The binder, an antibody Fv, covered a mostly helical surface of an anti-sigma factor antagonist from Nitrospirales, where a hydrophobic patch lay among polar and charged residues. All structures were computed, and every effect on binding was judged from the modelled interface rather than measured.

Target sequence: MLAVREHSQHNTKILDLSGCFDANSKLGLEVAILGAKEMGCQHIILNFSDISWIDSLGLGQLFLWYHKMRPHHVHLSIVSPQPTVKDLLESTHLSEIVPIYQSENEALEAHLQSPSS

Starting Fv: VH: QVQLVQSGGEVKKPGASVKVSCKASGYDIDKYPISWVRQAPGQGLEWMGWISAYFDVAKYAQKVQGRVSMTIDTHTSTANMELRSLRSDDTAVYYCAKMPGFSYVIFLDNGMVVWGQGTTVTVSS VL: DVVMTQSPLSLPVTLGQPASISCRSSQSVLNGFGINALSWFQQRPGQSPRRLIYKGSNRDSGVPDRFSGSGSGTDFTLKISRVEAEDVGVYYCMQDRYRPITFGGGTKVEIK

Co-folded model of the target and the binder:
Amino acid sequence: MLAVREHSQHNTKILDLSGCFDANSKLGLEVAILGAKEMGCQHIILNFSDISWIDSLGLGQLFLWYHKMRPHHVHLSIVSPQPTVKDLLESTHLSEIVPIYQSENEALEAHLQSPSS
Amino acid sequence: QVQLVQSGGEVKKPGASVKVSCKASGYDIDKYPISWVRQAPGQGLEWMGWISAYFDVAKYAQKVQGRVSMTIDTHTSTANMELRSLRSDDTAVYYCAKMPGFSYVIFLDNGMVVWGQGTTVTVSS
Amino acid sequence: DVVMTQSPLSLPVTLGQPASISCRSSQSVLNGFGINALSWFQQRPGQSPRRLIYKGSNRDSGVPDRFSGSGSGTDFTLKISRVEAEDVGVYYCMQDRYRPITFGGGTKVEIK
């Protein structure tokens, strides 16, 4: 089960995720992402520090939401994945599409230096 | 019927640029990434990179990084690859290839399921 | 870059007899889900490559069942149970665990 806690910094919404990122996480993630878009956030950071597992359906949700947010000029990024989850994200090449950073500060700095979409 | 039809062969001089086009039919080019692969005469296959209109992402092999640009025009269903500052060792047949899918299939299968007919680019002085 | 080494480079085979092609990668091509990121392609004379096998052992749609793939990690084999005249061409393995995507050097299958 995916748990989501939220906090904000300027135009960035940070989603602190815990538990398993799988098919059962679809609704909770959707509510959080759409909520951030409606508040006018330009960047959504998915904090993976407490994610213990991700499966192929969970990966598919990341690809889907990255795509859905692009027309609205909302960027998704991932921070702090645990080593096993990071290996899954990199070896499946999700990291070529969804940016992955070591920390929230790194993600915030990268977003400030990027042109808005 | 899914097809990729490429532009005709070209002869170029060193230092010039070439643009190879790849027109997709029978599917939505926006939903499936395109890889570019080349094959030098008598040699094997070399991956050059891939592009996705769906994700608005292009990634290039390091060997051609800085010299290659890939684009997709979804209105004309055409992928383009431009290679600049041509050298004699860029002489090859250039292929575009449709990848399997954009969702979970990309990270589980990065194959090249439908290939264009190839475009011969000859670089000679 | 991950080096993909194929053997043999040339494989003359009698019609109706089996053929076997080896592919070895310099690094394991198992991904984080334990899936072998390895494909096999056929390139008939004068044609574009065609995918036969993906994920090490899965036949692509429309590929005859005389083609099979096996192996894991670093060592892979493509087998043709009974070679037919249409099987003449060059066969390539490919890994996509690492970037850049890399191909083997090819194995030319000929009818003797």

Binder residues carry HC or LC, for heavy or light chain, and unprefixed residues belong to the target. Numbering runs sequentially along each chain rather than following an antibody scheme. Each round mutated the parent sequence, the best design up to that point.

## Round 1

LC G32D replaced a CDR-L1 glycine whose backbone hydrogen-bonded to S91. Predicted binding was far weaker, and the Fv could not be placed reliably. A side chain may have crowded this close approach, or the carboxylate may have been repelled by nearby D87.

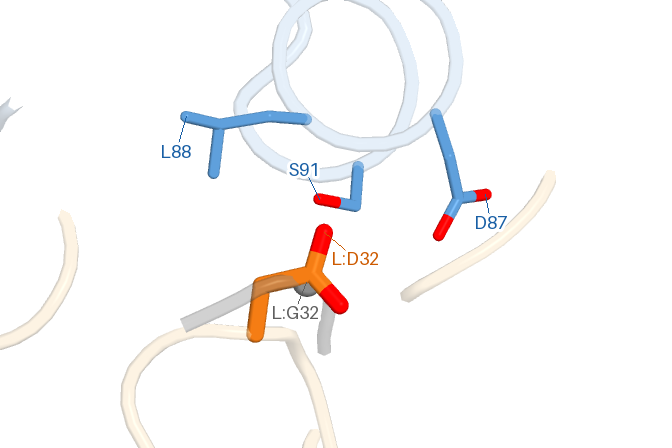
LC G32D near D87, L88 and S91, with the old side chain gray, the new one orange and target residues blue. Only one of the repeated predictions is pictured each time, with dashes for its possible hydrogen bonds; only those that persist from model to model count as bonds in the text.

## Round 2

HC F107L + LC D96S changed both CDR3 loops. The phenylalanine had rested against S56, L59, F63 and T92, and the aspartate had formed a backbone hydrogen bond with H93. The pair gave much weaker predicted binding. No dependable pose emerged, and neither mutation could be blamed individually.

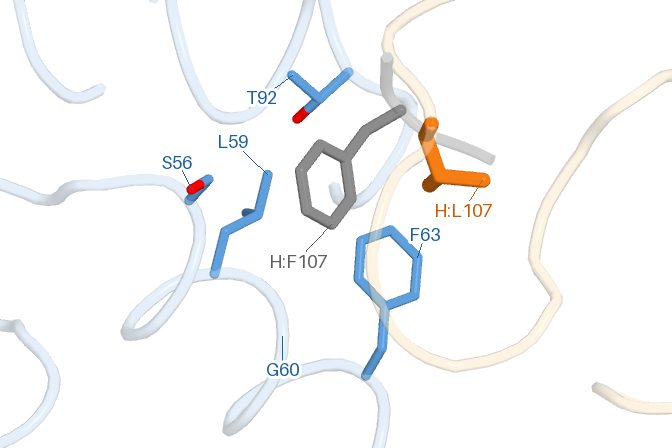
HC F107L with S56, L59, G60, F63 and T92.

## Round 3

HC K59R + LC D96S altered a CDR-H2 lysine lying against E96, along with the aspartate bonded to H93. Predicted binding weakened. HC R59 formed a salt bridge and a hydrogen bond with E96, and LC S96 kept the backbone bond to H93. However, HC W50 lost its hold on E96 and I97, so the arginine may have displaced a useful neighbor, though the serine could also have been responsible.

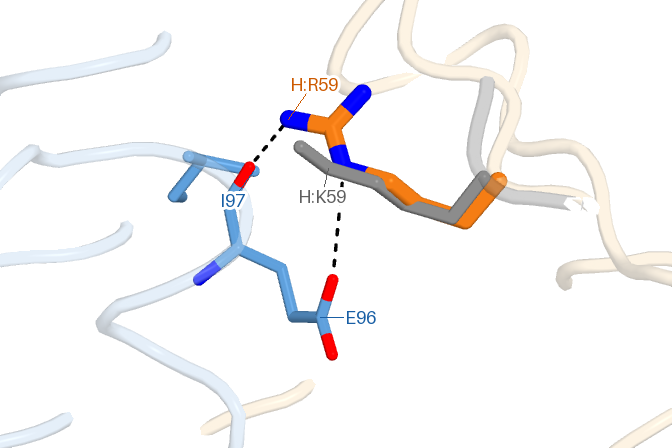
HC K59R beside E96 and I97.

## Round 4

LC R97L removed a CDR-L3 arginine that formed a salt bridge with D87 and touched S91. The result was weaker predicted binding. Leucine still reached S91 but offered D87 no polar partner, a plausible cost at this polar edge.

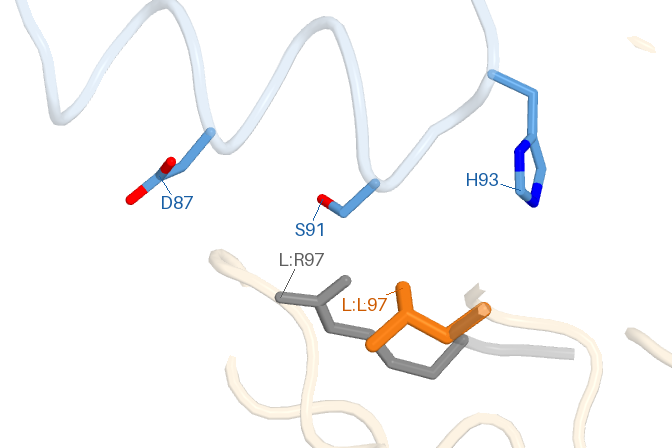
LC R97L with D87, S91 and H93.

## Round 5

HC S103F + HC F107Q changed two CDR-H3 residues: a serine that only grazed F63, and the phenylalanine covering S56, L59, F63 and T92. Predicted binding fell sharply, leaving no trustworthy pose. A polar amide probably suited the hydrophobic patch poorly, although the added bulk at HC 103 may also have interfered.

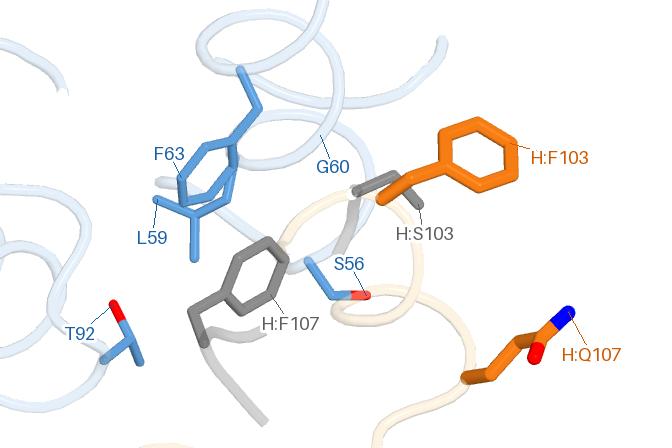
HC S103F + HC F107Q on the parent's pose, with S56, L59, G60, F63 and T92.

## Round 6

HC I106E + LC R97T replaced a CDR-H3 isoleucine with no consistent target contact and the arginine paired with D87. Predicted binding was stronger, and this variant became the parent sequence.

HC E106 also stayed clear of the target. LC T97 touched S91 and made a backbone hydrogen bond with H93, while LC Y98 now hydrogen-bonded to D87 and met S91, and LC F33 reached S56. The tyrosine may have compensated for the lost salt bridge, something not seen with leucine, but the gain could not be assigned to either mutation.

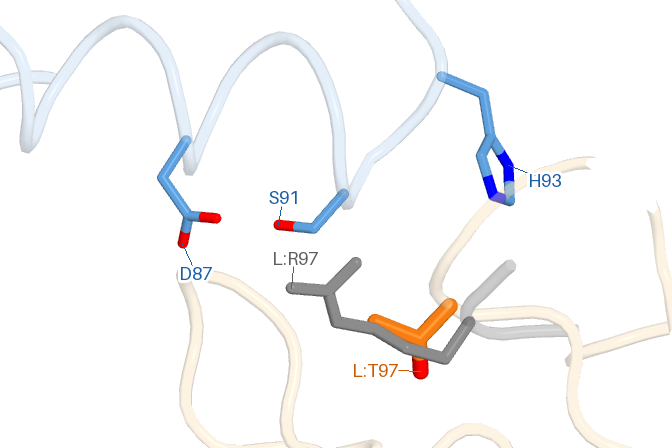
LC R97T with D87, S91 and H93.

## Round 7

HC F107L was tested alone, at a point when the ring contacted L59 and T92. Predicted binding was essentially unchanged, and the parent sequence was kept. Leucine lay against L59 and F63, suggesting that an aliphatic side chain could serve this patch too. The loss in round 2 may therefore have involved LC D96S or the earlier background.

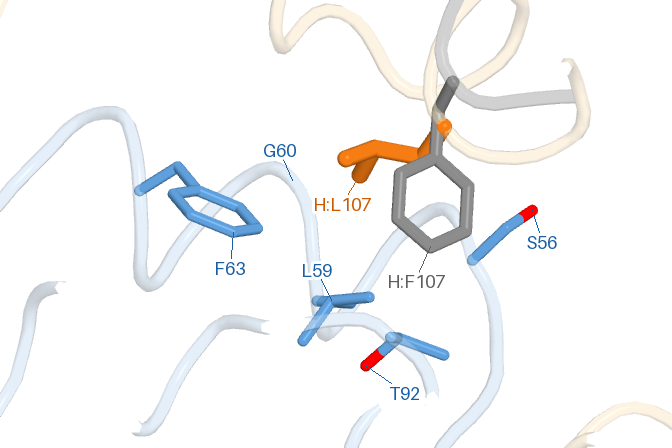
HC F107L among S56, L59, G60, F63 and T92.

## Round 8

HC Y104G removed a CDR-H3 tyrosine that leaned on S56. Predicted binding strengthened, and the mutation joined the parent sequence. Glycine made no lasting contact itself, but HC F107 gained G60 and LC D96 added a hydrogen bond to H93. Less bulk or a more flexible backbone may have let the neighboring residues settle closer.

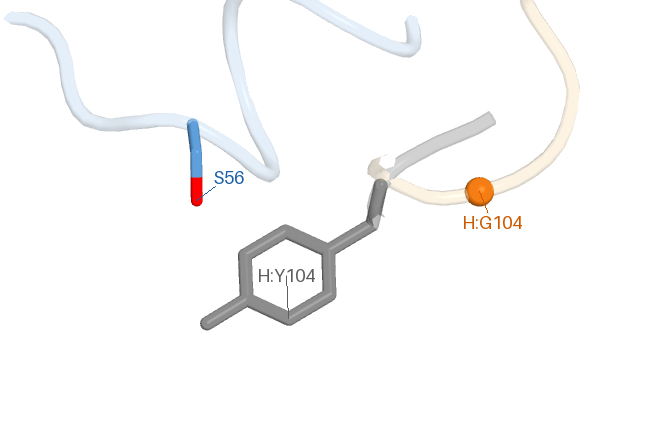
HC Y104G next to S56.

## Round 9

HC Y54L + LC R99N changed a CDR-H2 tyrosine that touched H67 and bonded to it through the backbone, and a CDR-L3 arginine that lay against H93 and formed a salt bridge with E96. This time predicted binding was far weaker.

Leucine preserved the H67 contacts, whereas asparagine left H93 and offered E96 only a neutral hydrogen bond. HC W50 also lost its bond to E96, and HC F55 slipped off Y66. The missing positive charge was the likelier cause, though it was not isolated.

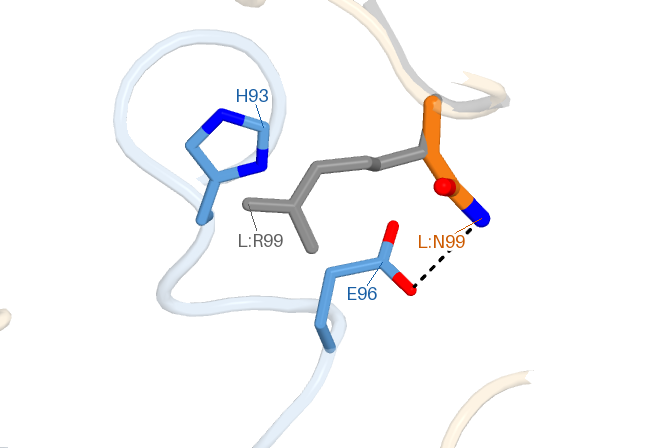
LC R99N with H93 and E96.

## Round 10

HC D56W replaced a CDR-H2 aspartate that touched R70, although the salt bridge they had shared in the starting design was gone. Predicted binding held about level, so the aspartate stayed. Tryptophan spread over R70 and P71, suggesting that this rim had room for bulk but did not reward it.

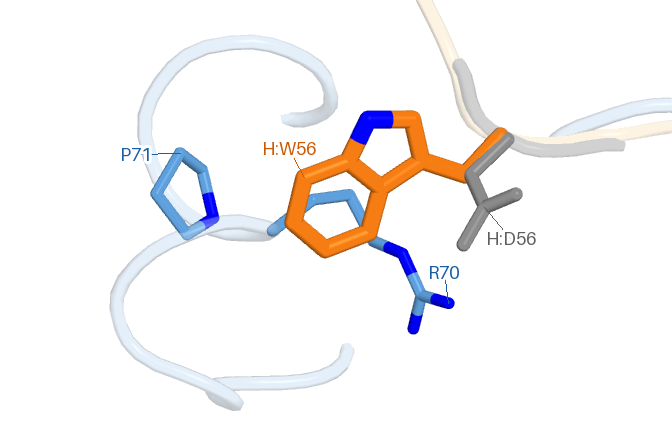
HC D56W with R70 and P71.

## Round 11

HC W50F changed the CDR-H2 tryptophan that hydrogen-bonded to E96 and rested on I97. Weaker predicted binding followed. Phenylalanine still touched E96 but lacked the indole NH to donate a hydrogen bond, which probably explained the loss. HC V57 took up contact with I97, apparently without making up the difference.

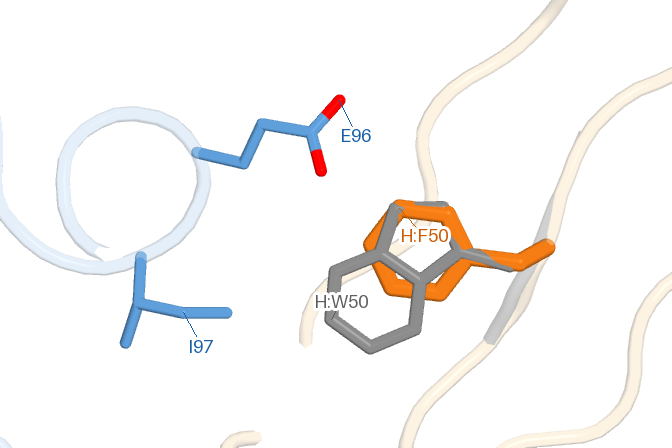
HC W50F beside E96 and I97.

## Round 12

LC F33I replaced the CDR-L1 ring spanning D55, S56, L59, L88 and T92. Binding was predicted to be weaker. Isoleucine reached only L88 and T92, so hydrophobicity alone seemed insufficient without the ring's breadth.

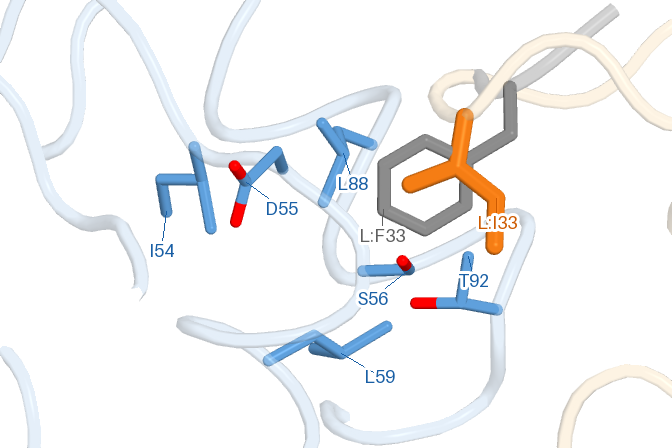
LC F33I with I54, D55, S56, L59, L88 and T92.

## Round 13

HC F107L + LC T97R changed the ring now covering S56, L59, G60 and F63, and the threonine touching S91. There was no appreciable change in predicted binding, and the parent sequence stood.

Leucine contacted L59, F63 and T92, and arginine restored the D87 salt bridge, while LC F33 shifted from S56 and T92 toward S91. Since leucine alone had been neutral earlier, arginine and threonine seemed comparable here, which left open a role for HC I106E in round 6.

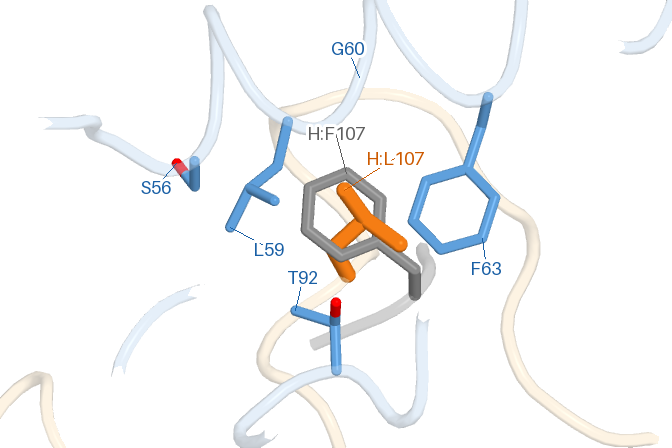
HC F107L against S56, L59, G60, F63 and T92.

## Round 14

HC F107S + LC F33S replaced both rings around L59, one extending to G60 and F63 and the other to L88 and T92. Predicted binding dropped steeply, and the model found no convincing arrangement. Small polar side chains presumably left the hydrophobic patch uncovered, though their separate costs were unresolved.

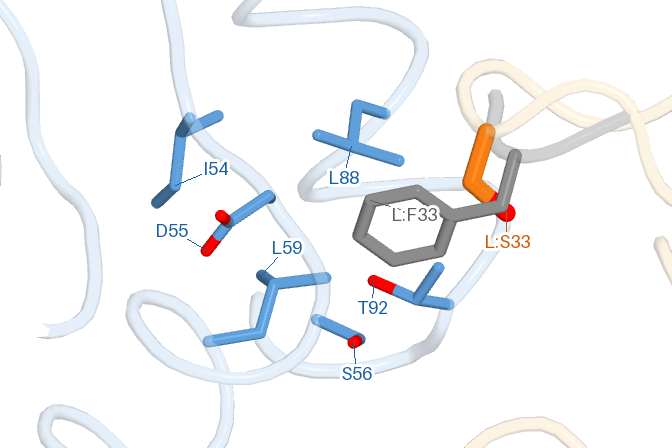
LC F33S with I54, D55, S56, L59, L88 and T92.

## Round 15

LC G32Y + LC Y98G changed the glycine bonded to S91 and the CDR-L3 tyrosine bonded to D87. Much weaker binding was predicted, with the pose left uncertain. Crowding at LC 32 would fit round 1 as well, but losing the partner for D87 may have contributed.

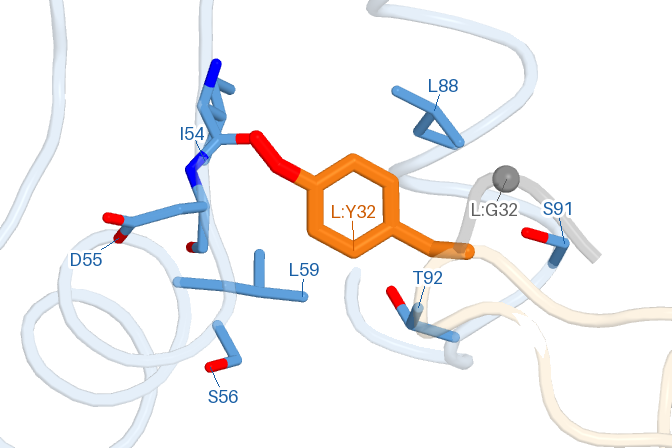
LC G32Y with I54, D55, S56, L59, L88, S91 and T92.

## The final design

The best design came from round 8 and carried HC Y104G + HC I106E + LC R97T. Its predicted binding was far stronger than that of the starting Fv, and its interface was modelled with confidence.

Final Fv: VH: QVQLVQSGGEVKKPGASVKVSCKASGYDIDKYPISWVRQAPGQGLEWMGWISAYFDVAKYAQKVQGRVSMTIDTHTSTANMELRSLRSDDTAVYYCAKMPGFSGVEFLDNGMVVWGQGTTVTVSS VL: DVVMTQSPLSLPVTLGQPASISCRSSQSVLNGFGINALSWFQQRPGQSPRRLIYKGSNRDSGVPDRFSGSGSGTDFTLKISRVEAEDVGVYYCMQDTYRPITFGGGTKVEIK

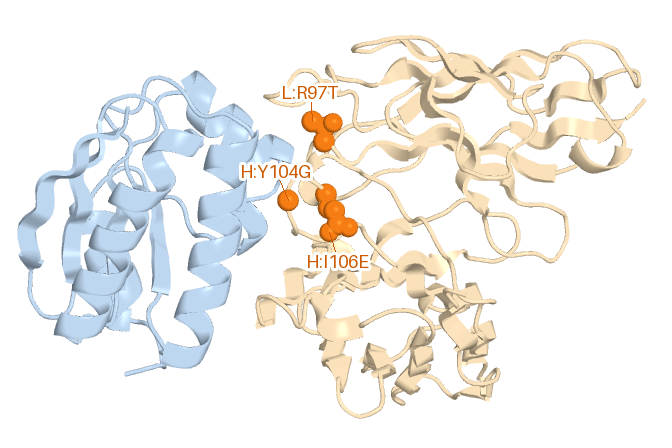
The final complex, with the target pale blue, the binder pale orange and side chains that differ from the start as orange spheres.

## What the predictions favored

The predictions favored hydrophobic cover over L59, F63 and L88: a broad aromatic ring at LC 33, and phenylalanine or leucine at HC 107. HC F55 and HC F102 also covered F63 and I97 but were never varied. At E96, they favored the hydrogen-bonding tryptophan at HC 50 and, less certainly, arginine at LC 99.

Glycine was preferred at LC 32, against S91, and over tyrosine at HC 104. D87 appeared to need a polar partner, either LC Y98 or arginine at LC 97, and the best design kept LC D96 bonded to H93. HC 56 accepted either aspartate or tryptophan.

The changes to avoid, on these predictions, were polar replacements for the rings over L59, charge or bulk at LC 32, and mutations that left E96 without its bond to HC W50.